# A nanobody against a putative viral guanylylate cyclase

A tryptophan on a β-strand was the landmark of this site on the target, a putative guanylylate cyclase from a viral metagenome. Valines and an aspartate flanked it along the strand. The site also took in a helix bearing a glutamate, an arginine and a tyrosine, and a loop near the N-terminus.

The target sequence was: MLPAFMPVMQRADWDCGVVCLIMLLNVTPKDAYAAARACIRNVEKGGIDVRGMKQIARRLRKSLIVVRDPTPEQLTDATGILYGRKPRGWHYMLLFQGVIYDPSDGVVWDLDEACRYKRFKPRVLLLDAT

The starting nanobody was: QVQLAETGGGLVQPGGARTLSCAASESTFPPHIMGWYRQAPGKPRELVAEIITSGATYYGDSLKGRFTISRDNAANTVNLQMNNLAPEDTALYYCNAKTARLFRRDKYWGQGTQVTVSS

All structures and binding effects described here were predicted by computation, and none was measured. Residues are numbered sequentially along each chain, without an antibody numbering scheme.

## CDR3 on the strands and N-terminal loop

Trial 1 made the mutation A100R in the binder's CDR3, and predicted binding was weaker than for the starting design. Ala100 had rested against the target's strand residue Val108, whereas the arginine variant could not be placed on the target with confidence. A long, charged side chain probably did not fit where a methyl group had lain.

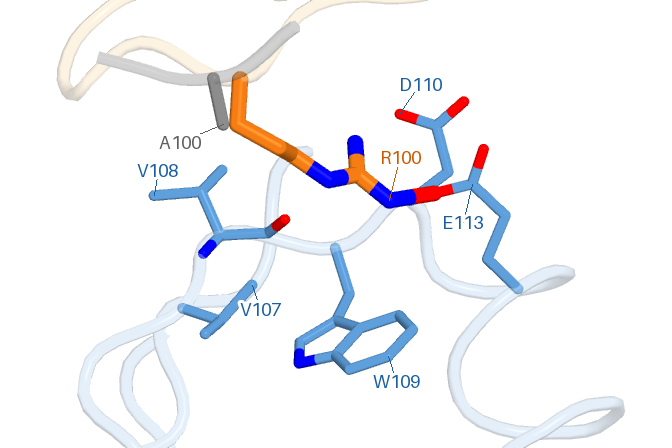
A100R is shown with the old side chain in gray, the new one in orange, and target residues Val107 to Asp110 and Glu113 in blue. The close-ups each come from a single predicted structure, whose polar contacts are dashed; the text goes by what most predictions agree on, which may be fewer bonds.

Trial 2 combined F103R and R105S, both in CDR3, and scored below the start. The binder's Phe103 had lain in a hydrophobic patch of the target that included Pro3, Phe5, Pro7, Leu94, Phe96 and Tyr101. Its Arg105 had leaned on target Val99 and Val108 while forming a salt bridge with Glu113. No reliable binding mode emerged for the variant. Either the charge brought to a greasy patch or the shortening at position 105 could have been responsible.

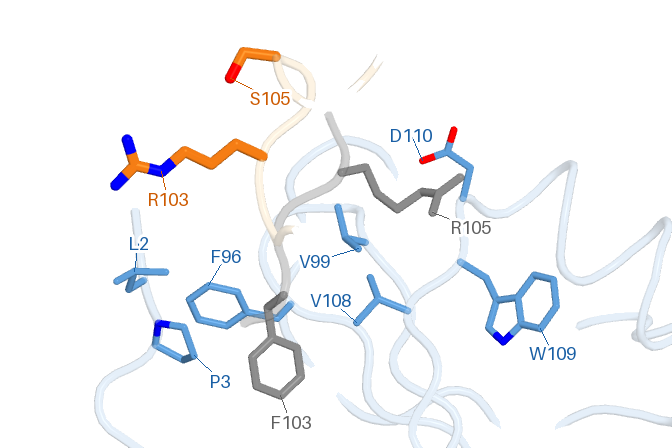
F103R and R105S are laid onto the earlier design's pose, with target residues including Pro3, Phe96, Val99 and Val108.

## The helix and the neighbouring strands

Trial 3 paired Y58E in CDR2 with R105T, and the calculation disfavored it. The binder's Tyr58 had lain against Arg116 and Tyr117 of the target helix. A glutamate might in principle have paired with that arginine, but the complex was too uncertain to show any such contact. Both mutations removed packing surface, and their effects could not be separated.

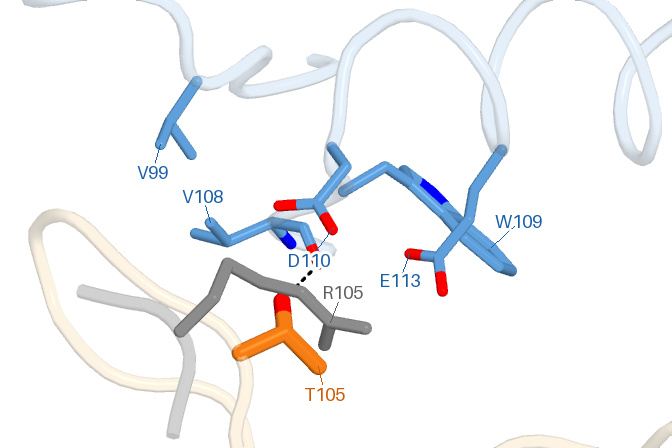
R105T is shown with target Val99, Val108, Trp109, Asp110 and Glu113.

In trial 4, I52T in CDR2 gave what was expected to be a weaker binder. Ile52 had touched the rings of target Trp109 and Tyr117, bridging strand and helix, and without it the nanobody had no well-defined position. Threonine keeps the β-branch of isoleucine but is smaller and polar, which suggested that these rings needed a hydrocarbon partner.

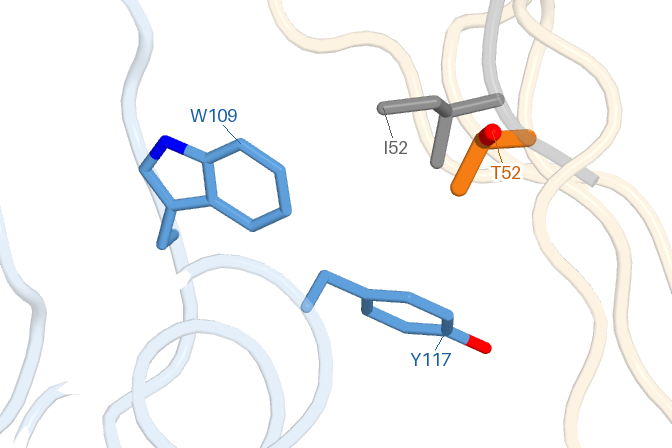
I52T is shown beside target Trp109 and Tyr117.

Trial 5 introduced Y58D and R105K, and predicted binding was weaker. The binder gave up the ring that had met target Arg116 and Tyr117, along with the guanidinium that had paired with Glu113. Lysine preserved the positive charge, but that was not enough in this combination, and there was no dependable model to tell which change mattered more.

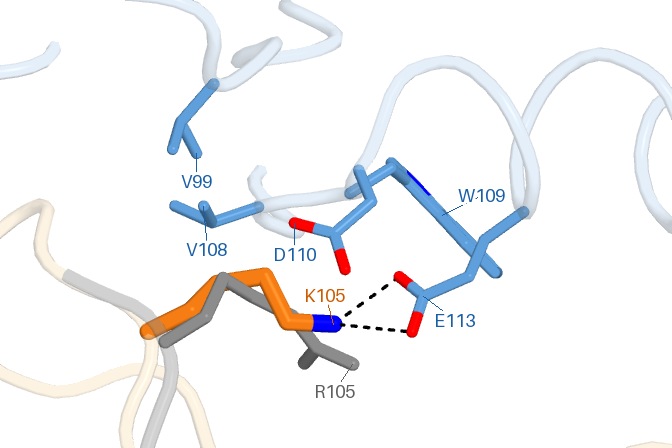
R105K is shown with target Val99, Val108, Trp109, Asp110 and Glu113.

Y58R alone, in trial 6, also scored below the start. The binder's placement became uncertain, but an arginine in place of Tyr58 would plausibly have faced the like charge of target Arg116. Since the variants with an acid here had also fared worse, albeit alongside other mutations, loss of the aromatic packing was the simplest shared explanation.

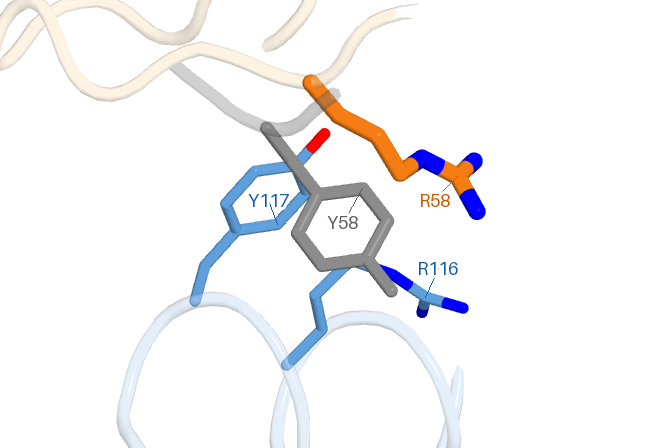
Y58R is shown next to target Arg116 and Tyr117.

## CDR3 around the target's Val108

Trial 7 tested R105F, which the calculation disfavored, so the starting design remained the current lead. Phenylalanine could not reproduce the salt bridge from the binder's Arg105 to target Glu113, and no convincing arrangement showed it taking over the contacts with Val99 and Val108. The broad, rigid ring may have been a poor shape for that surface.

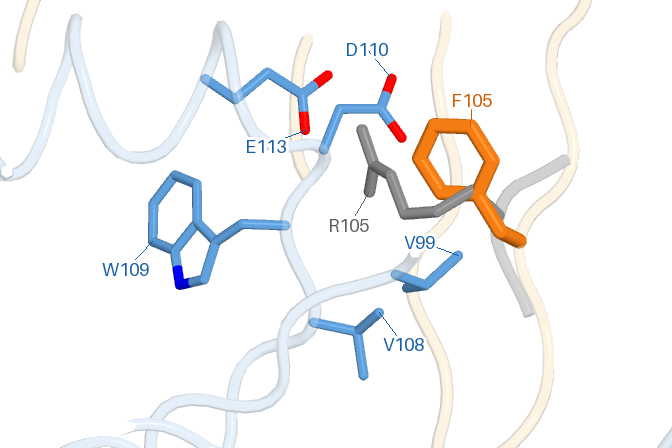
R105F is laid onto the earlier design's pose, with target Val99, Val108, Trp109, Asp110 and Glu113.

Trial 8 tested A100S, and predicted binding was stronger. Serine kept the alanine's contact with target Val108 and added a hydrogen bond to that residue's backbone. Elsewhere, the binder's Leu102 came against target Pro7, while its Lys107 lost a salt bridge to Asp110. Unlike arginine, serine was apparently small enough to fit while satisfying a polar group of the strand. This variant became the current lead.

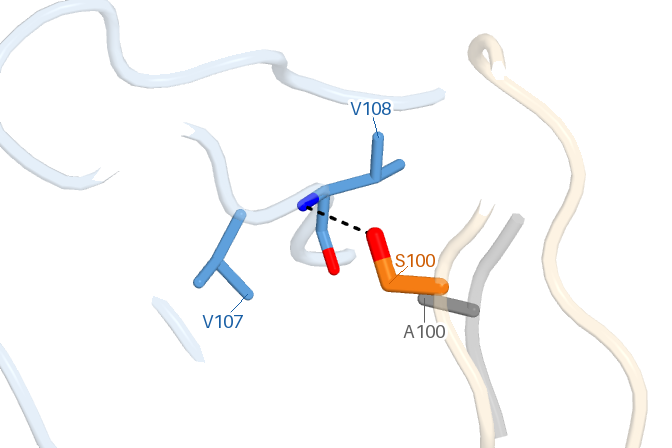
A100S is shown with target Val107 and Val108.

Trial 9 added R105L and scored above the current lead. In the Ser100 design, the binder's Arg105 had touched target Val99, Val108 and Asp110, with salt bridges to Asp110 and Glu113. Leucine gave up those charge pairs and lay along Val108, Trp109 and Asp110. The binder's His32 also gained a hydrogen bond to the Val108 backbone, and its Glu50 settled against target Tyr117, although close to the like charge of Glu113.

A medium-sized aliphatic side chain seemed to suit the strand better than a charge or a ring, though phenylalanine had been tried only without Ser100. R105L was carried forward with A100S.

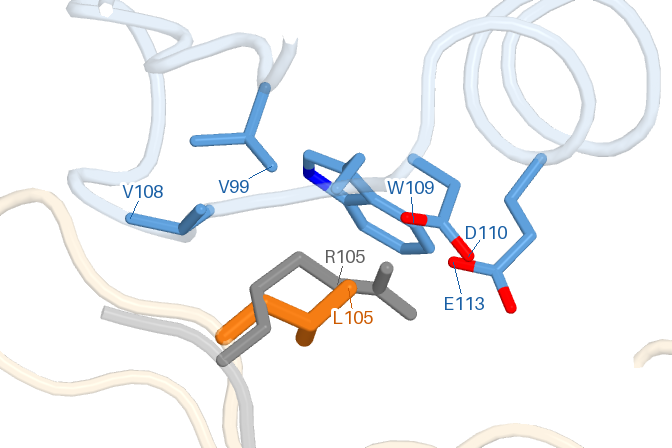
R105L is shown with target Val99, Val108, Trp109, Asp110 and Glu113.

## The CDR3 tip and the N-terminal loop

Trial 10 made L102G and F103S together, and the result was expected to be a far stronger binder. The binder's Leu102 had rested on target Pro7, and its Phe103 had spread across the hydrophobic patch, by now including Met6 and Met23. Afterwards Gly102 only grazed target Pro7, Tyr101, Gly106 and Val108, while Ser103 kept contact with just Phe5 and Pro7.

The contacts did not explain so large a gain, since hydrophobic packing was lost. A smaller, more flexible tip may have let the rest of CDR3 sit with less strain, but neither mutation was tested alone. Both joined the current lead.

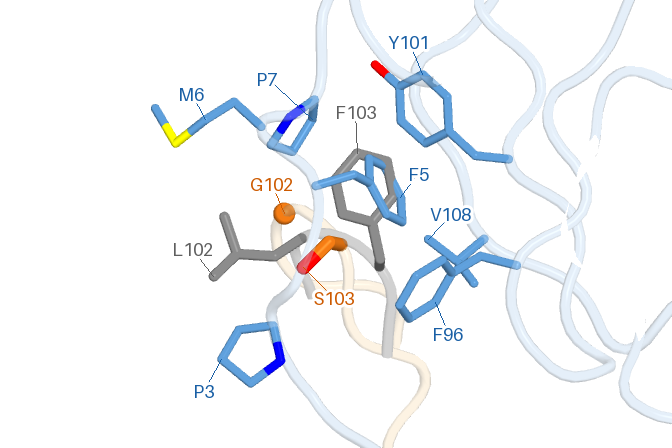
L102G and F103S are shown with target residues including Pro3, Phe5, Pro7, Phe96, Tyr101 and Val108.

## CDR1 and CDR2 across strand and helix

Trial 11 combined H32L in CDR1 with A56R in CDR2, and predicted binding was much weaker. The binder's His32 had lain against target Val107 and Trp109 while hydrogen bonding to the Val108 backbone, and its Ala56 had touched Tyr117. With both the strand and helix contacts altered, the variant found no trustworthy fit, and this trial alone could not apportion the loss.

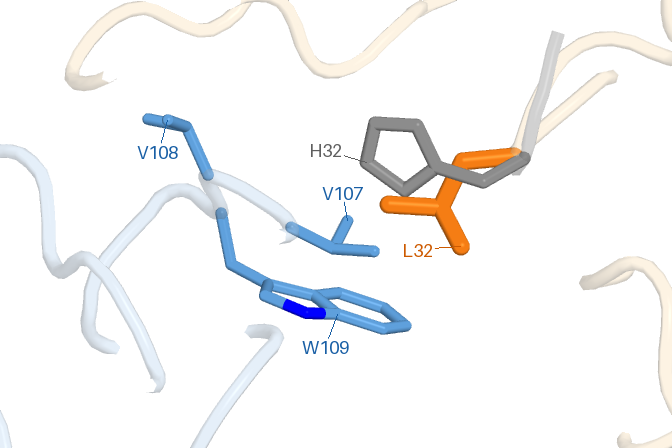
H32L is laid onto the earlier design's pose, with target Val107, Val108 and Trp109.

In trial 12, M34V in CDR1 together with A56R scored far below the current lead. Binder position 34 made no consistent contact with the target as either methionine or valine. At position 56, the alanine's contact with target Tyr117 gave way to an arginine lying near target Arg119. Repulsion was a likely cause, though an indirect effect of M34V could not be excluded.

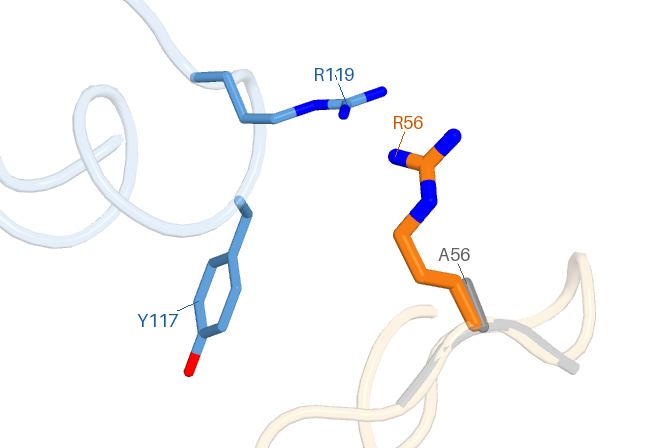
A56R is shown with the old binder laid onto the new pose, beside target Tyr117 and Arg119.

Trial 13 took A56R by itself, and the calculation strongly disfavored it. Replacing the methyl group that had met target Tyr117 left the binding mode unresolved. This mutation was thus sufficient for a large loss, presumably through its bulk, its charge near target Arg119, or both.

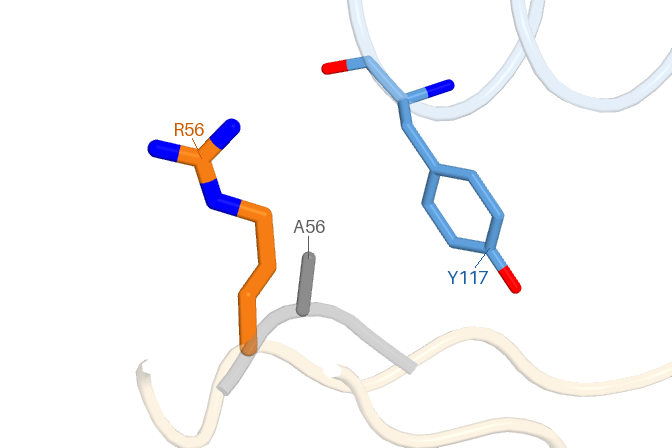
A56R is shown with target Tyr117.

Trial 14 isolated H32L, which was expected to make a much weaker binder. The variant had no secure position on the target. Leucine could in principle have covered target Val107 and Trp109, but its side chain cannot form a hydrogen bond like the one His32 had made to the Val108 backbone. The histidine's polarity, its flat shape or both probably mattered, and the current lead stayed unchanged.

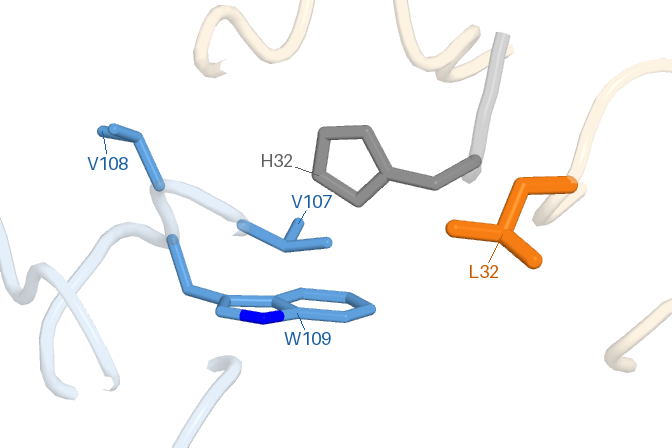
H32L is shown with target Val107, Val108 and Trp109.

## The CDR3 flank near the target's Asp110 and Met1

Trial 15 restored the original arginine with L105R, and predicted binding was weaker. In the current lead, Leu105 had covered target Val99, Val108, Trp109 and Asp110. Arginine kept the Val108 contact, hydrogen bonded to its backbone and regained salt bridges to Asp110 and Glu113. However, the binder's Glu50 and Ala56 no longer packed against target Tyr117, and its Lys98 lost a salt bridge to Asp110. The new polar contacts apparently did not repay those losses, and leucine was retained.

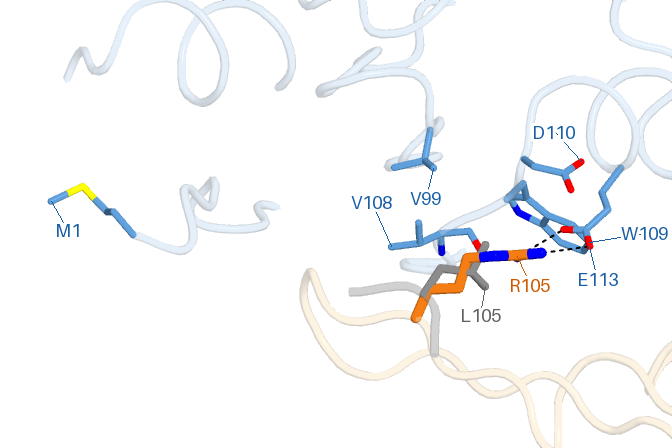
L105R is shown with target Met1, Val99, Val108, Trp109, Asp110 and Glu113.

With R104A, in trial 16, predicted binding was essentially unchanged. The binder's Arg104 had rested on target Met1, whereas alanine merely brushed Val108. Chain termini are often mobile, which may be why the Met1 contact counted for little. The mutation was not carried forward.

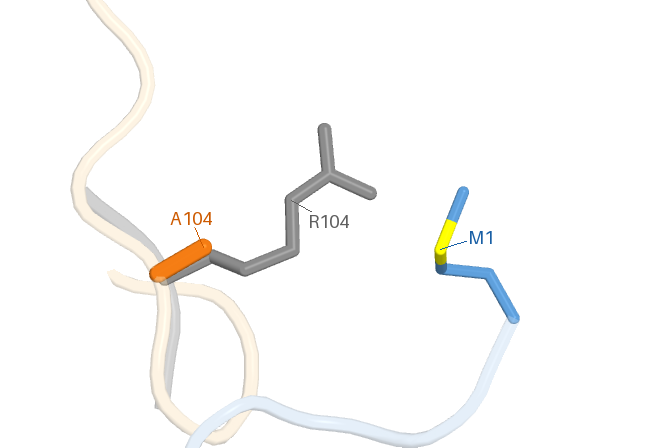
R104A is shown with target Met1.

## The interface as a whole

The best design came from trial 10 and carried A100S, L102G, F103S and R105L, all in CDR3. It scored far above the start, and its interface was predicted with confidence.

Its sequence was: QVQLAETGGGLVQPGGARTLSCAASESTFPPHIMGWYRQAPGKPRELVAEIITSGATYYGDSLKGRFTISRDNAANTVNLQMNNLAPEDTALYYCNAKTSRGSRLDKYWGQGTQVTVSS

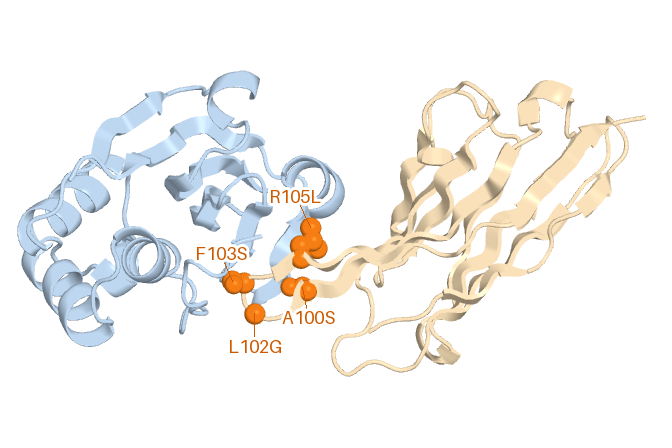
The whole final complex is shown with the target in pale blue, the binder in pale orange and the side chains that differ from the start as orange spheres.

The predictions favored a binder that engaged both the backbone and the side chains of the target strand from Val107 to Asp110. That meant a histidine at binder position 32 and a small serine at 100, each hydrogen bonded to the Val108 backbone, with an aliphatic leucine at 105. Toward the helix, they favored a hydrophobic Ile52, a small Ala56 and an aromatic Tyr58 on the binder. Salt bridges joined binder Glu50 to target Arg116, Lys98 to Asp110 and Glu113, and Lys107 once more to Asp110, although no trial mutated those binder residues. At the CDR3 tip, glycine and serine at 102 and 103 were preferred as a pair over large hydrophobic residues, while 104 accepted arginine or alanine.

The changes to avoid, by the same predictions, were above all leucine at 32 and arginine at 56, followed by threonine at 52, arginine at 58 or 100, and phenylalanine or arginine at 105. Overall, the calculation favored compact side chains along the strand and hydrogen bonds to its backbone over added bulk or positive charge.